Client: The target is an ABM domain-containing protein: MIIIHAYLVVDPKHREEFLTLSKSIVEGSQAEEGNITYRLFEESDQPNSFVIVERWKDQAAVDFHNQTAHFLNFVGQVPALVLEPVNAEVYEVVDN

The starting binder is this nanobody: EVQLVESGGGLVQAGGSLRLSCVASGISSISFSNAWYRQPPGNERDWVATIIYVHPFYADSVKGRFTVSRDNAKNTLYLQMNSLEPEDTATYYCWDSKYNIWGQGTLVTVSS

Predicted starting complex, target first:
Amino acid sequence: MIIIHAYLVVDPKHREEFLTLSKSIVEGSQAEEGNITYRLFEESDQPNSFVIVERWKDQAAVDFHNQTAHFLNFVGQVPALVLEPVNAEVYEVVDN
Amino acid sequence: EVQLVESGGGLVQAGGSLRLSCVASGISSISFSNAWYRQPPGNERDWVATIIYVHPFYADSVKGRFTVSRDNAKNTLYLQMNSLEPEDTATYYCWDSKYNIWGQGTLVTVSS
Repeated sequence: MIIIHAYLVVDPKHREEFLTLSKSIVEGSQAEEGNITYRLFEESDQPNSFVIVERWKDQAAVDFHNQTAHFLNFVGQVPALVLEPVNAEVYEVVDN
Repeated sequence: EVQLVESGGGLVQAGGSLRLSCVASGISSISFSNAWYRQPPGNERDWVATIIYVHPFYADSVKGRFTVSRDNAKNTLYLQMNSLEPEDTATYYCWDSKYNIWGQGTLVTVSS
């Protein structure tokens, strides 16, 4: 299982555009066969500080996701909406 | 240790061209997403271009003038800058999405 935390610091001037854009990637990602969960959260005491919490079945599922239209549309537009690059932390969960 | 090193900056007259390079070391392959940012003197760092696999994306201010590309075999990201303007004067940084790391930057000065 692959876990991804994608941190976004959204420019307050672009908050509504970001929220609209994020609906597309959330819905598209949740419809993917390899997706376990895909959820957008906002930090309660830090407006416009977001994290996308993602769970994927395996690396092949992540590779497929990264080539989808909803992913490419999001990553192509989001750099203009944020104050810093999206910080994605990737974790592999291994069962022993 | 993963490092990014930019090169190709310098002084150029308005209307001129430069090609920037960013070489990644300490990794077996570059990530699927890389970007160029720039920081004008005394200003914040601004997004310039992103490449995801073979799909380039550009800030409006550089669209049609700049081209981002990469050579996966050389672990190298490129920025071809044409029709340079004084407003393009900045330190240019490359960024890697997988490691969330920045290069040291390369200075581009465009004189009028």

Consultant: All the structures and outcomes here are computed predictions, and none has been confirmed by experiment.

Client: Numbering sequentially along each chain, the first mutation is Asn100Lys in the binder's CDR3. The asparagine rests against the target's Asn87 and hydrogen-bonds to it. What happens?

Consultant: The modelled interaction gets stronger, so this variant becomes the parent sequence, the one further mutations build on. Lys100 still lies against Asn87, but its hydrogen bond goes to the backbone of the target's Ala88. Lysine's length probably brings that backbone within reach.

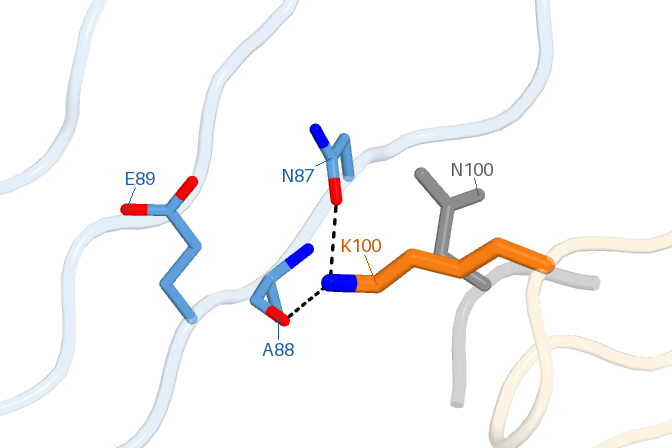
Asn100Lys beside target Asn87, Ala88 and Glu89, with the old side chain gray, the new one orange and target residues blue. Here and below, any dashes link polar atoms that lie close in one sampled model; the discussion ignores those that don't recur across predictions.

Client: In CDR2, His55 sits against the target's Leu72. How does His55Val fare?

Consultant: It ranks far lower than the parent sequence, and the binder can no longer be placed reliably on the target. Valine might seem a natural partner for leucine, but its short, branched side chain may not replace the reach and flat face of histidine.

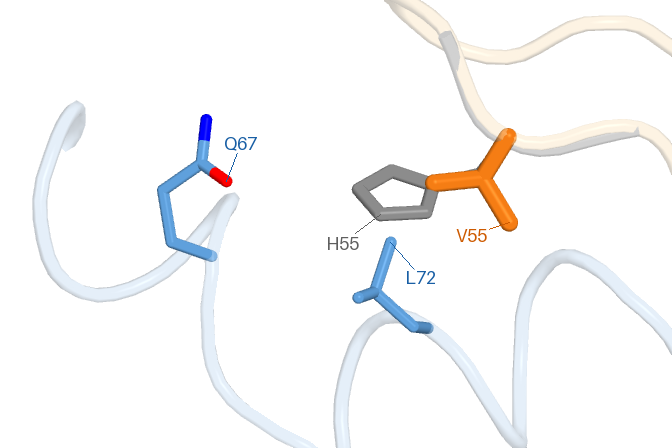
His55Val overlaid on the parent's pose, with target Gln67 and Leu72.

Client: Tyr53, also in CDR2, only grazes the target's Asn66 and Gln67. What about Tyr53Phe?

Consultant: The ranking is essentially unchanged, and the parent sequence keeps tyrosine. Phe53 settles against Asn66, while the binder's Phe32 loses its contact there. The two changes may cancel, and the hydroxyl seems to contribute little.

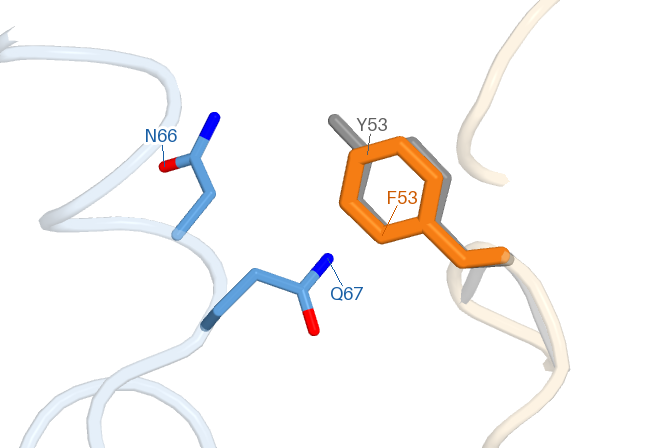
Tyr53Phe near target Asn66 and Gln67.

Client: Phe32 in CDR1 touches the target's Asn66 and Phe71. What does Phe32Gly do?

Consultant: It is predicted to impair binding severely, leaving no dependable pose. Glycine removes the whole side chain and frees the backbone, so the cost could come from lost packing, a looser loop or both.

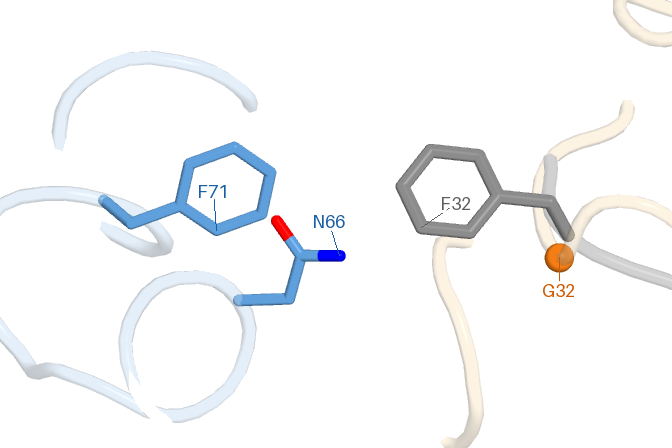
Phe32Gly overlaid on the parent's pose, with target Asn66 and Phe71.

Client: Lys100His replaces the lysine that contacts the target's Asn87 and bonds to the Ala88 backbone. How does it compare?

Consultant: The calculation strongly disfavors it. His100 stays against Asn87 but makes no bond to Ala88, probably because the ring is shorter and less adaptable than lysine's chain.

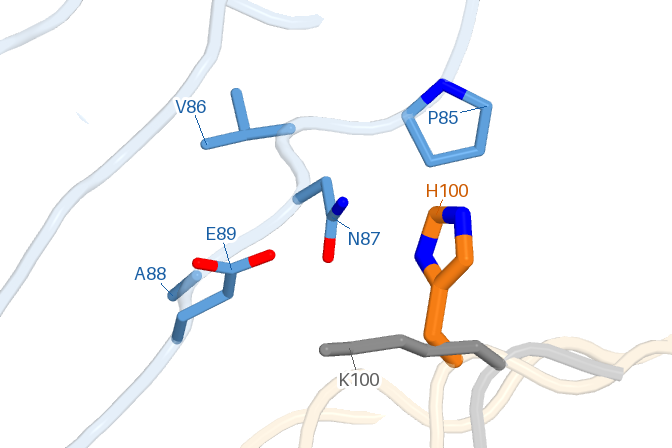
Lys100His with the target stretch from Pro85 to Glu89.

Client: Phe57 in CDR2 lies across Leu72, Val75 and Gly76 on a target helix. What comes of Phe57Tyr?

Consultant: The modelled interaction gets much weaker, and no trustworthy arrangement of the complex emerges. The only addition is a hydroxyl, which suggests a snug, nonpolar site with no room or bonding partner for it.

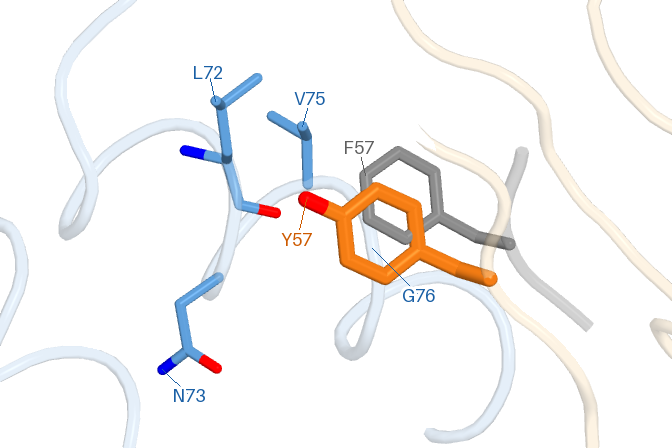
Phe57Tyr beside target Leu72, Asn73, Val75 and Gly76.

Client: Back in CDR3, Lys100Ser puts a small polar residue where lysine meets the target's Asn87 and Ala88. What is the result?

Consultant: This variant ranks lower. Ser100 hydrogen-bonds to Asn87, but the Ala88 bond disappears, as does the contact between binder Phe32 and target Asn66. As with the original asparagine, bonding to Asn87 seems not to make up for missing Ala88.

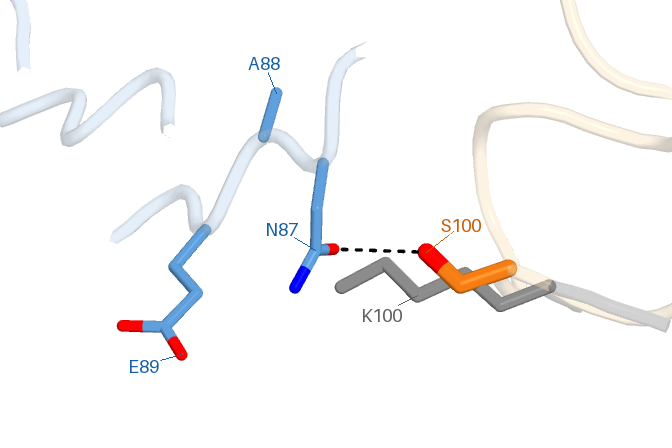
Lys100Ser near target Asn87, Ala88 and Glu89.

Client: And Phe57Gln, exchanging the ring on the target's Leu72, Val75 and Gly76 for an amide?

Consultant: It falls far below the parent sequence, with the binder's placement uncertain. A flexible, polar side chain is probably a poor match for that nonpolar patch.

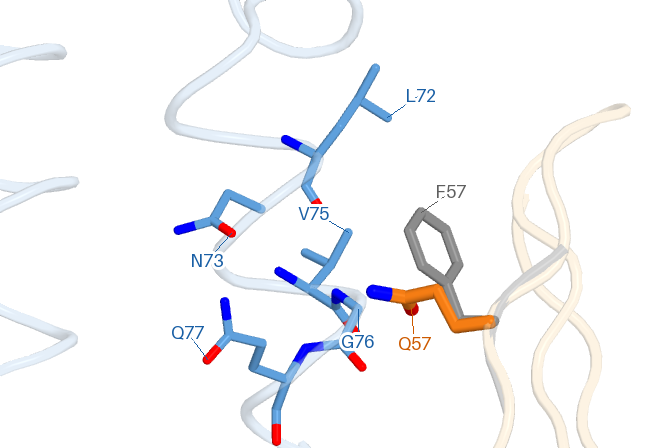
Phe57Gln overlaid on the parent's pose, with target Leu72, Val75, Gly76 and their neighbors.

Client: Phe57Ala offers those same three target residues just a methyl group. How does that do?

Consultant: Predicted binding is greatly impaired, and there is no reliable pose to inspect. Alanine is nonpolar, but presumably too small to cover the helix surface.

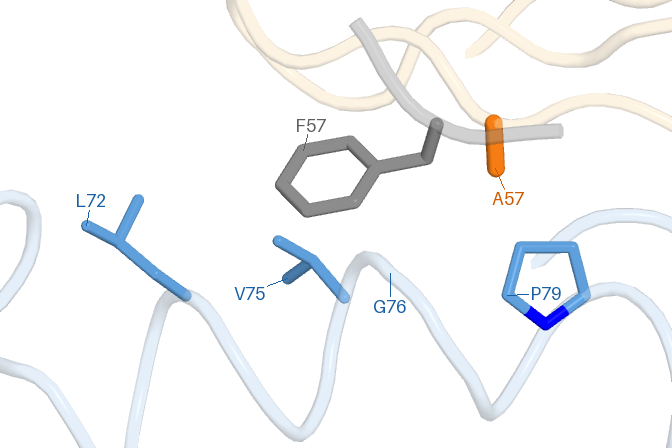
Phe57Ala with target Leu72, Val75, Gly76 and Pro79.

Client: What about Phe57Ile, a larger aliphatic residue on the patch the ring covers?

Consultant: It too is heavily disfavored by the calculation and yields no convincing complex, so Phe57 stays. Hydrophobicity alone appears insufficient. Having no side chain, the target's Gly76 may leave a shallow surface that suits a flat ring better than a branched chain.

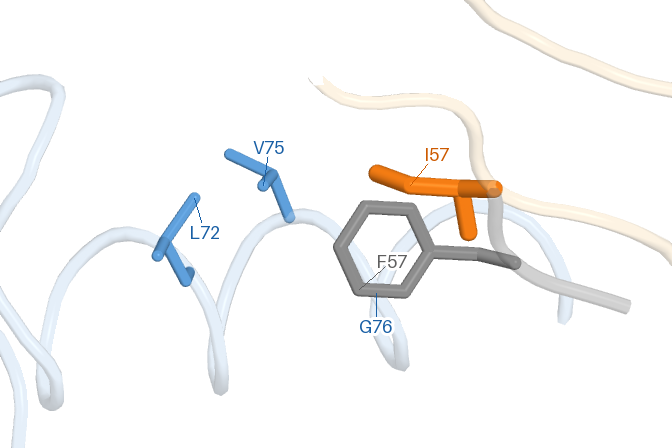
Phe57Ile beside target Leu72, Val75 and Gly76.

Client: Ile52 in CDR2 touches the target's Val75. How does Ile52Phe turn out?

Consultant: It is predicted to improve binding and joins Lys100 in the parent sequence. Phe52 keeps Val75 and also reaches the target's Asn66, Phe71 and Leu72, although the binder's Phe32 loses touch with Asn66. The ring likely fills space that isoleucine leaves open.

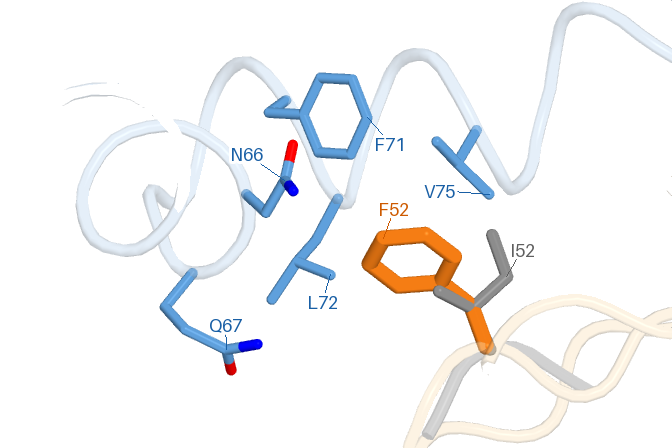
Ile52Phe among target Asn66, Gln67, Phe71, Leu72 and Val75.

Client: Ser33 in CDR1 has no consistent contact with the target. What does Ser33Leu give?

Consultant: A much weaker modelled interaction, without a well-defined pose. The contacts don't explain this, though the extra bulk might disturb the loop's shape.

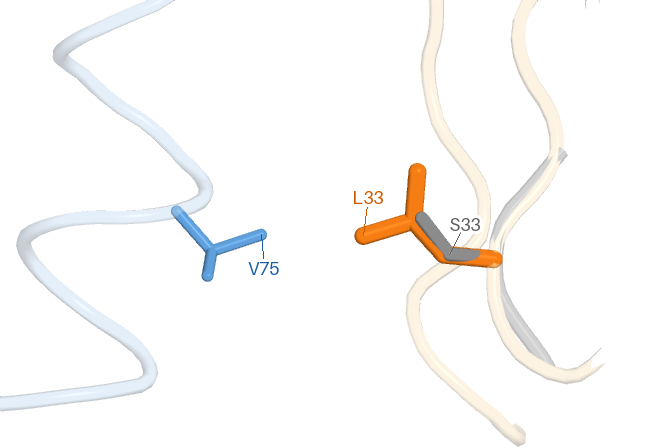
Ser33Leu overlaid on the parent's pose, with target Val75.

Client: Its neighbor Asn34 also lacks a lasting target contact. And Asn34Met?

Consultant: That variant ranks far lower, and its position on the target is unresolved. Again no lost contact accounts for it. Asn34 may help support the nanobody's own structure.

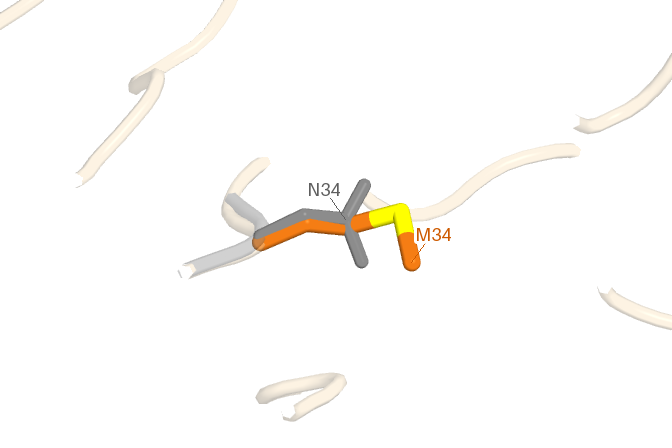
Asn34Met overlaid on the parent's pose, with no target residue close enough to draw.

Client: In the current parent sequence, Lys100 lies against the target's Asn87 and hydrogen-bonds to both it and the Ala88 backbone. What happens with Lys100Val?

Consultant: The modelled interaction gets weaker. Val100 only brushes Asn87, and its side chain cannot form hydrogen bonds. Asparagine, histidine, serine and valine all miss the Ala88 bond and all trail lysine, which points to the value of a long donor. The contacts don't show why histidine fares especially badly.

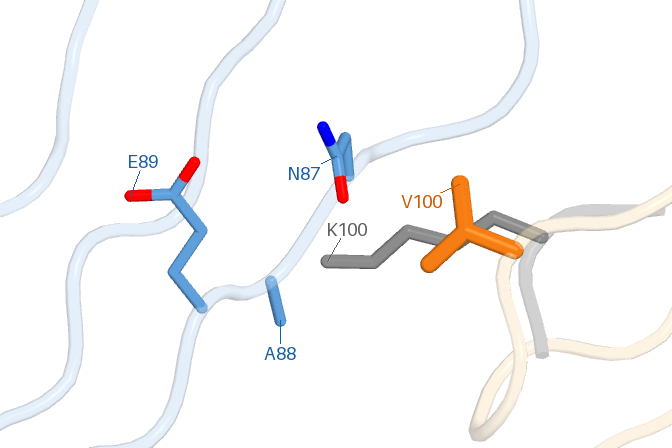
Lys100Val near target Asn87, Ala88 and Glu89.

Client: Tyr53Gly removes the CDR2 ring that skims the target's Asn66 and Gln67. Where does it rank?

Consultant: Higher, and it is carried into the parent sequence. Gly53 makes no persistent target contact, and the binder's Phe52 loses its contact with target Leu72, so the contacts offer no explanation for the gain. Perhaps glycine lets the loop turn more comfortably, or sheds bulk that neither tyrosine nor phenylalanine puts to much use.

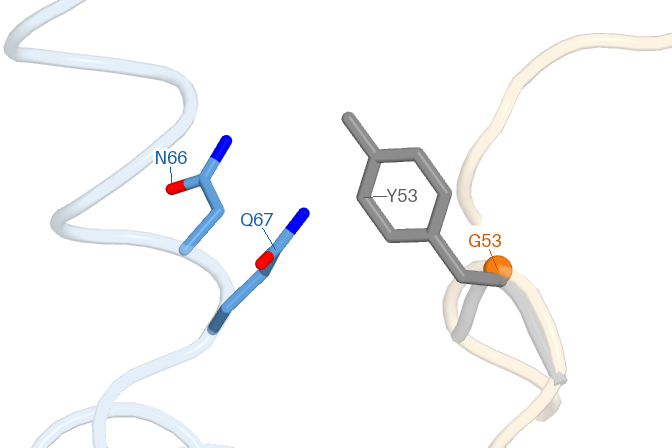
Tyr53Gly beside target Asn66 and Gln67.

Client: Tyr99 in CDR3 has no regular partner on the target. What is the effect of Tyr99Phe?

Consultant: The calculation has no real preference, so tyrosine remains. Phe99 doesn't engage the target either, which is probably why the hydroxyl matters little.

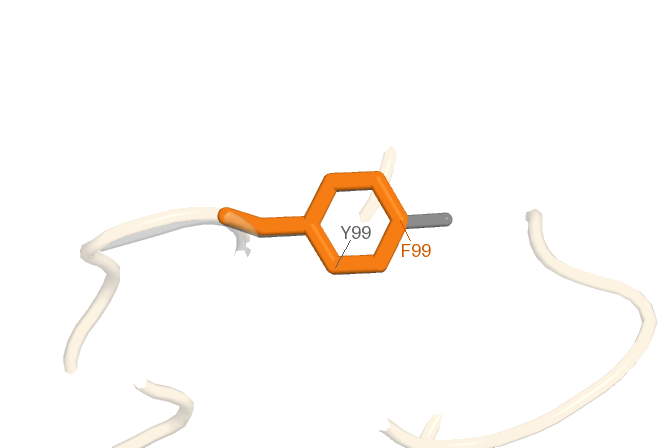
Tyr99Phe, with no target residue near enough to draw.

Client: By now, Phe32 in CDR1 has no stable target contact. What about Phe32Lys?

Consultant: It is favored by the calculation and enters the parent sequence. Lys32 forms a salt bridge with the target's Asp63, so the gain likely comes from swapping an idle ring for a complementary charge. Glycine at this position offers no such charge, and that mutation is made in a parent whose ring still touches the target.

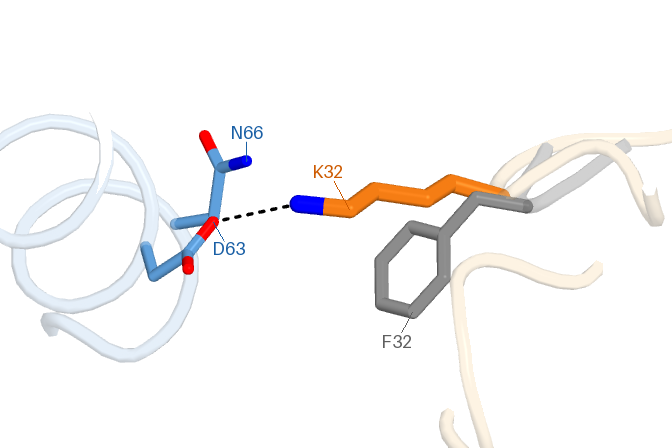
Phe32Lys near target Asp63 and Asn66.

Client: Which design ranks highest overall?

Consultant: The one combining Phe32Lys, Ile52Phe, Tyr53Gly and Asn100Lys. It ranks far above the start, and its interface is predicted with confidence. Its sequence is: EVQLVESGGGLVQAGGSLRLSCVASGISSISKSNAWYRQPPGNERDWVATIFGVHPFYADSVKGRFTVSRDNAKNTLYLQMNSLEPEDTATYYCWDSKYKIWGQGTLVTVSS

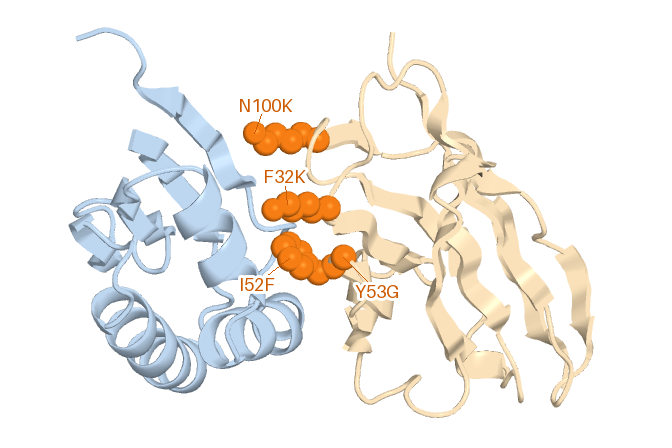
The final complex, with the target pale blue, the binder pale orange and side chains that differ from the start as orange spheres.

Client: So what does this target want from a binder?

Consultant: The predictions favor flat rings from CDR2 against the target's helical surface: Phe52 on Asn66, Phe71 and Val75, His55 on Leu72, and Phe57 across Leu72, Val75 and Gly76. They also favor two long, positively charged side chains, with Lys32 pairing with the target's Asp63, and Lys100 lying along its Asn87 to bond to the strand backbone at Ala88.

Other binder aromatics complete the modelled interface. Tyr37, Trp95 and Trp102 gather around the target's Pro85, and Trp47 covers its Pro79 and Ala80, though no variant tests these four.

The calculations disfavor shorter residues at binder position 100, valine at 55, glycine at 32 and every replacement tried at 57, even tyrosine. They also argue against leucine at 33 and methionine at 34, so a position without target contacts is not necessarily free to change. At 53, they prefer glycine to a ring that hardly reaches the target.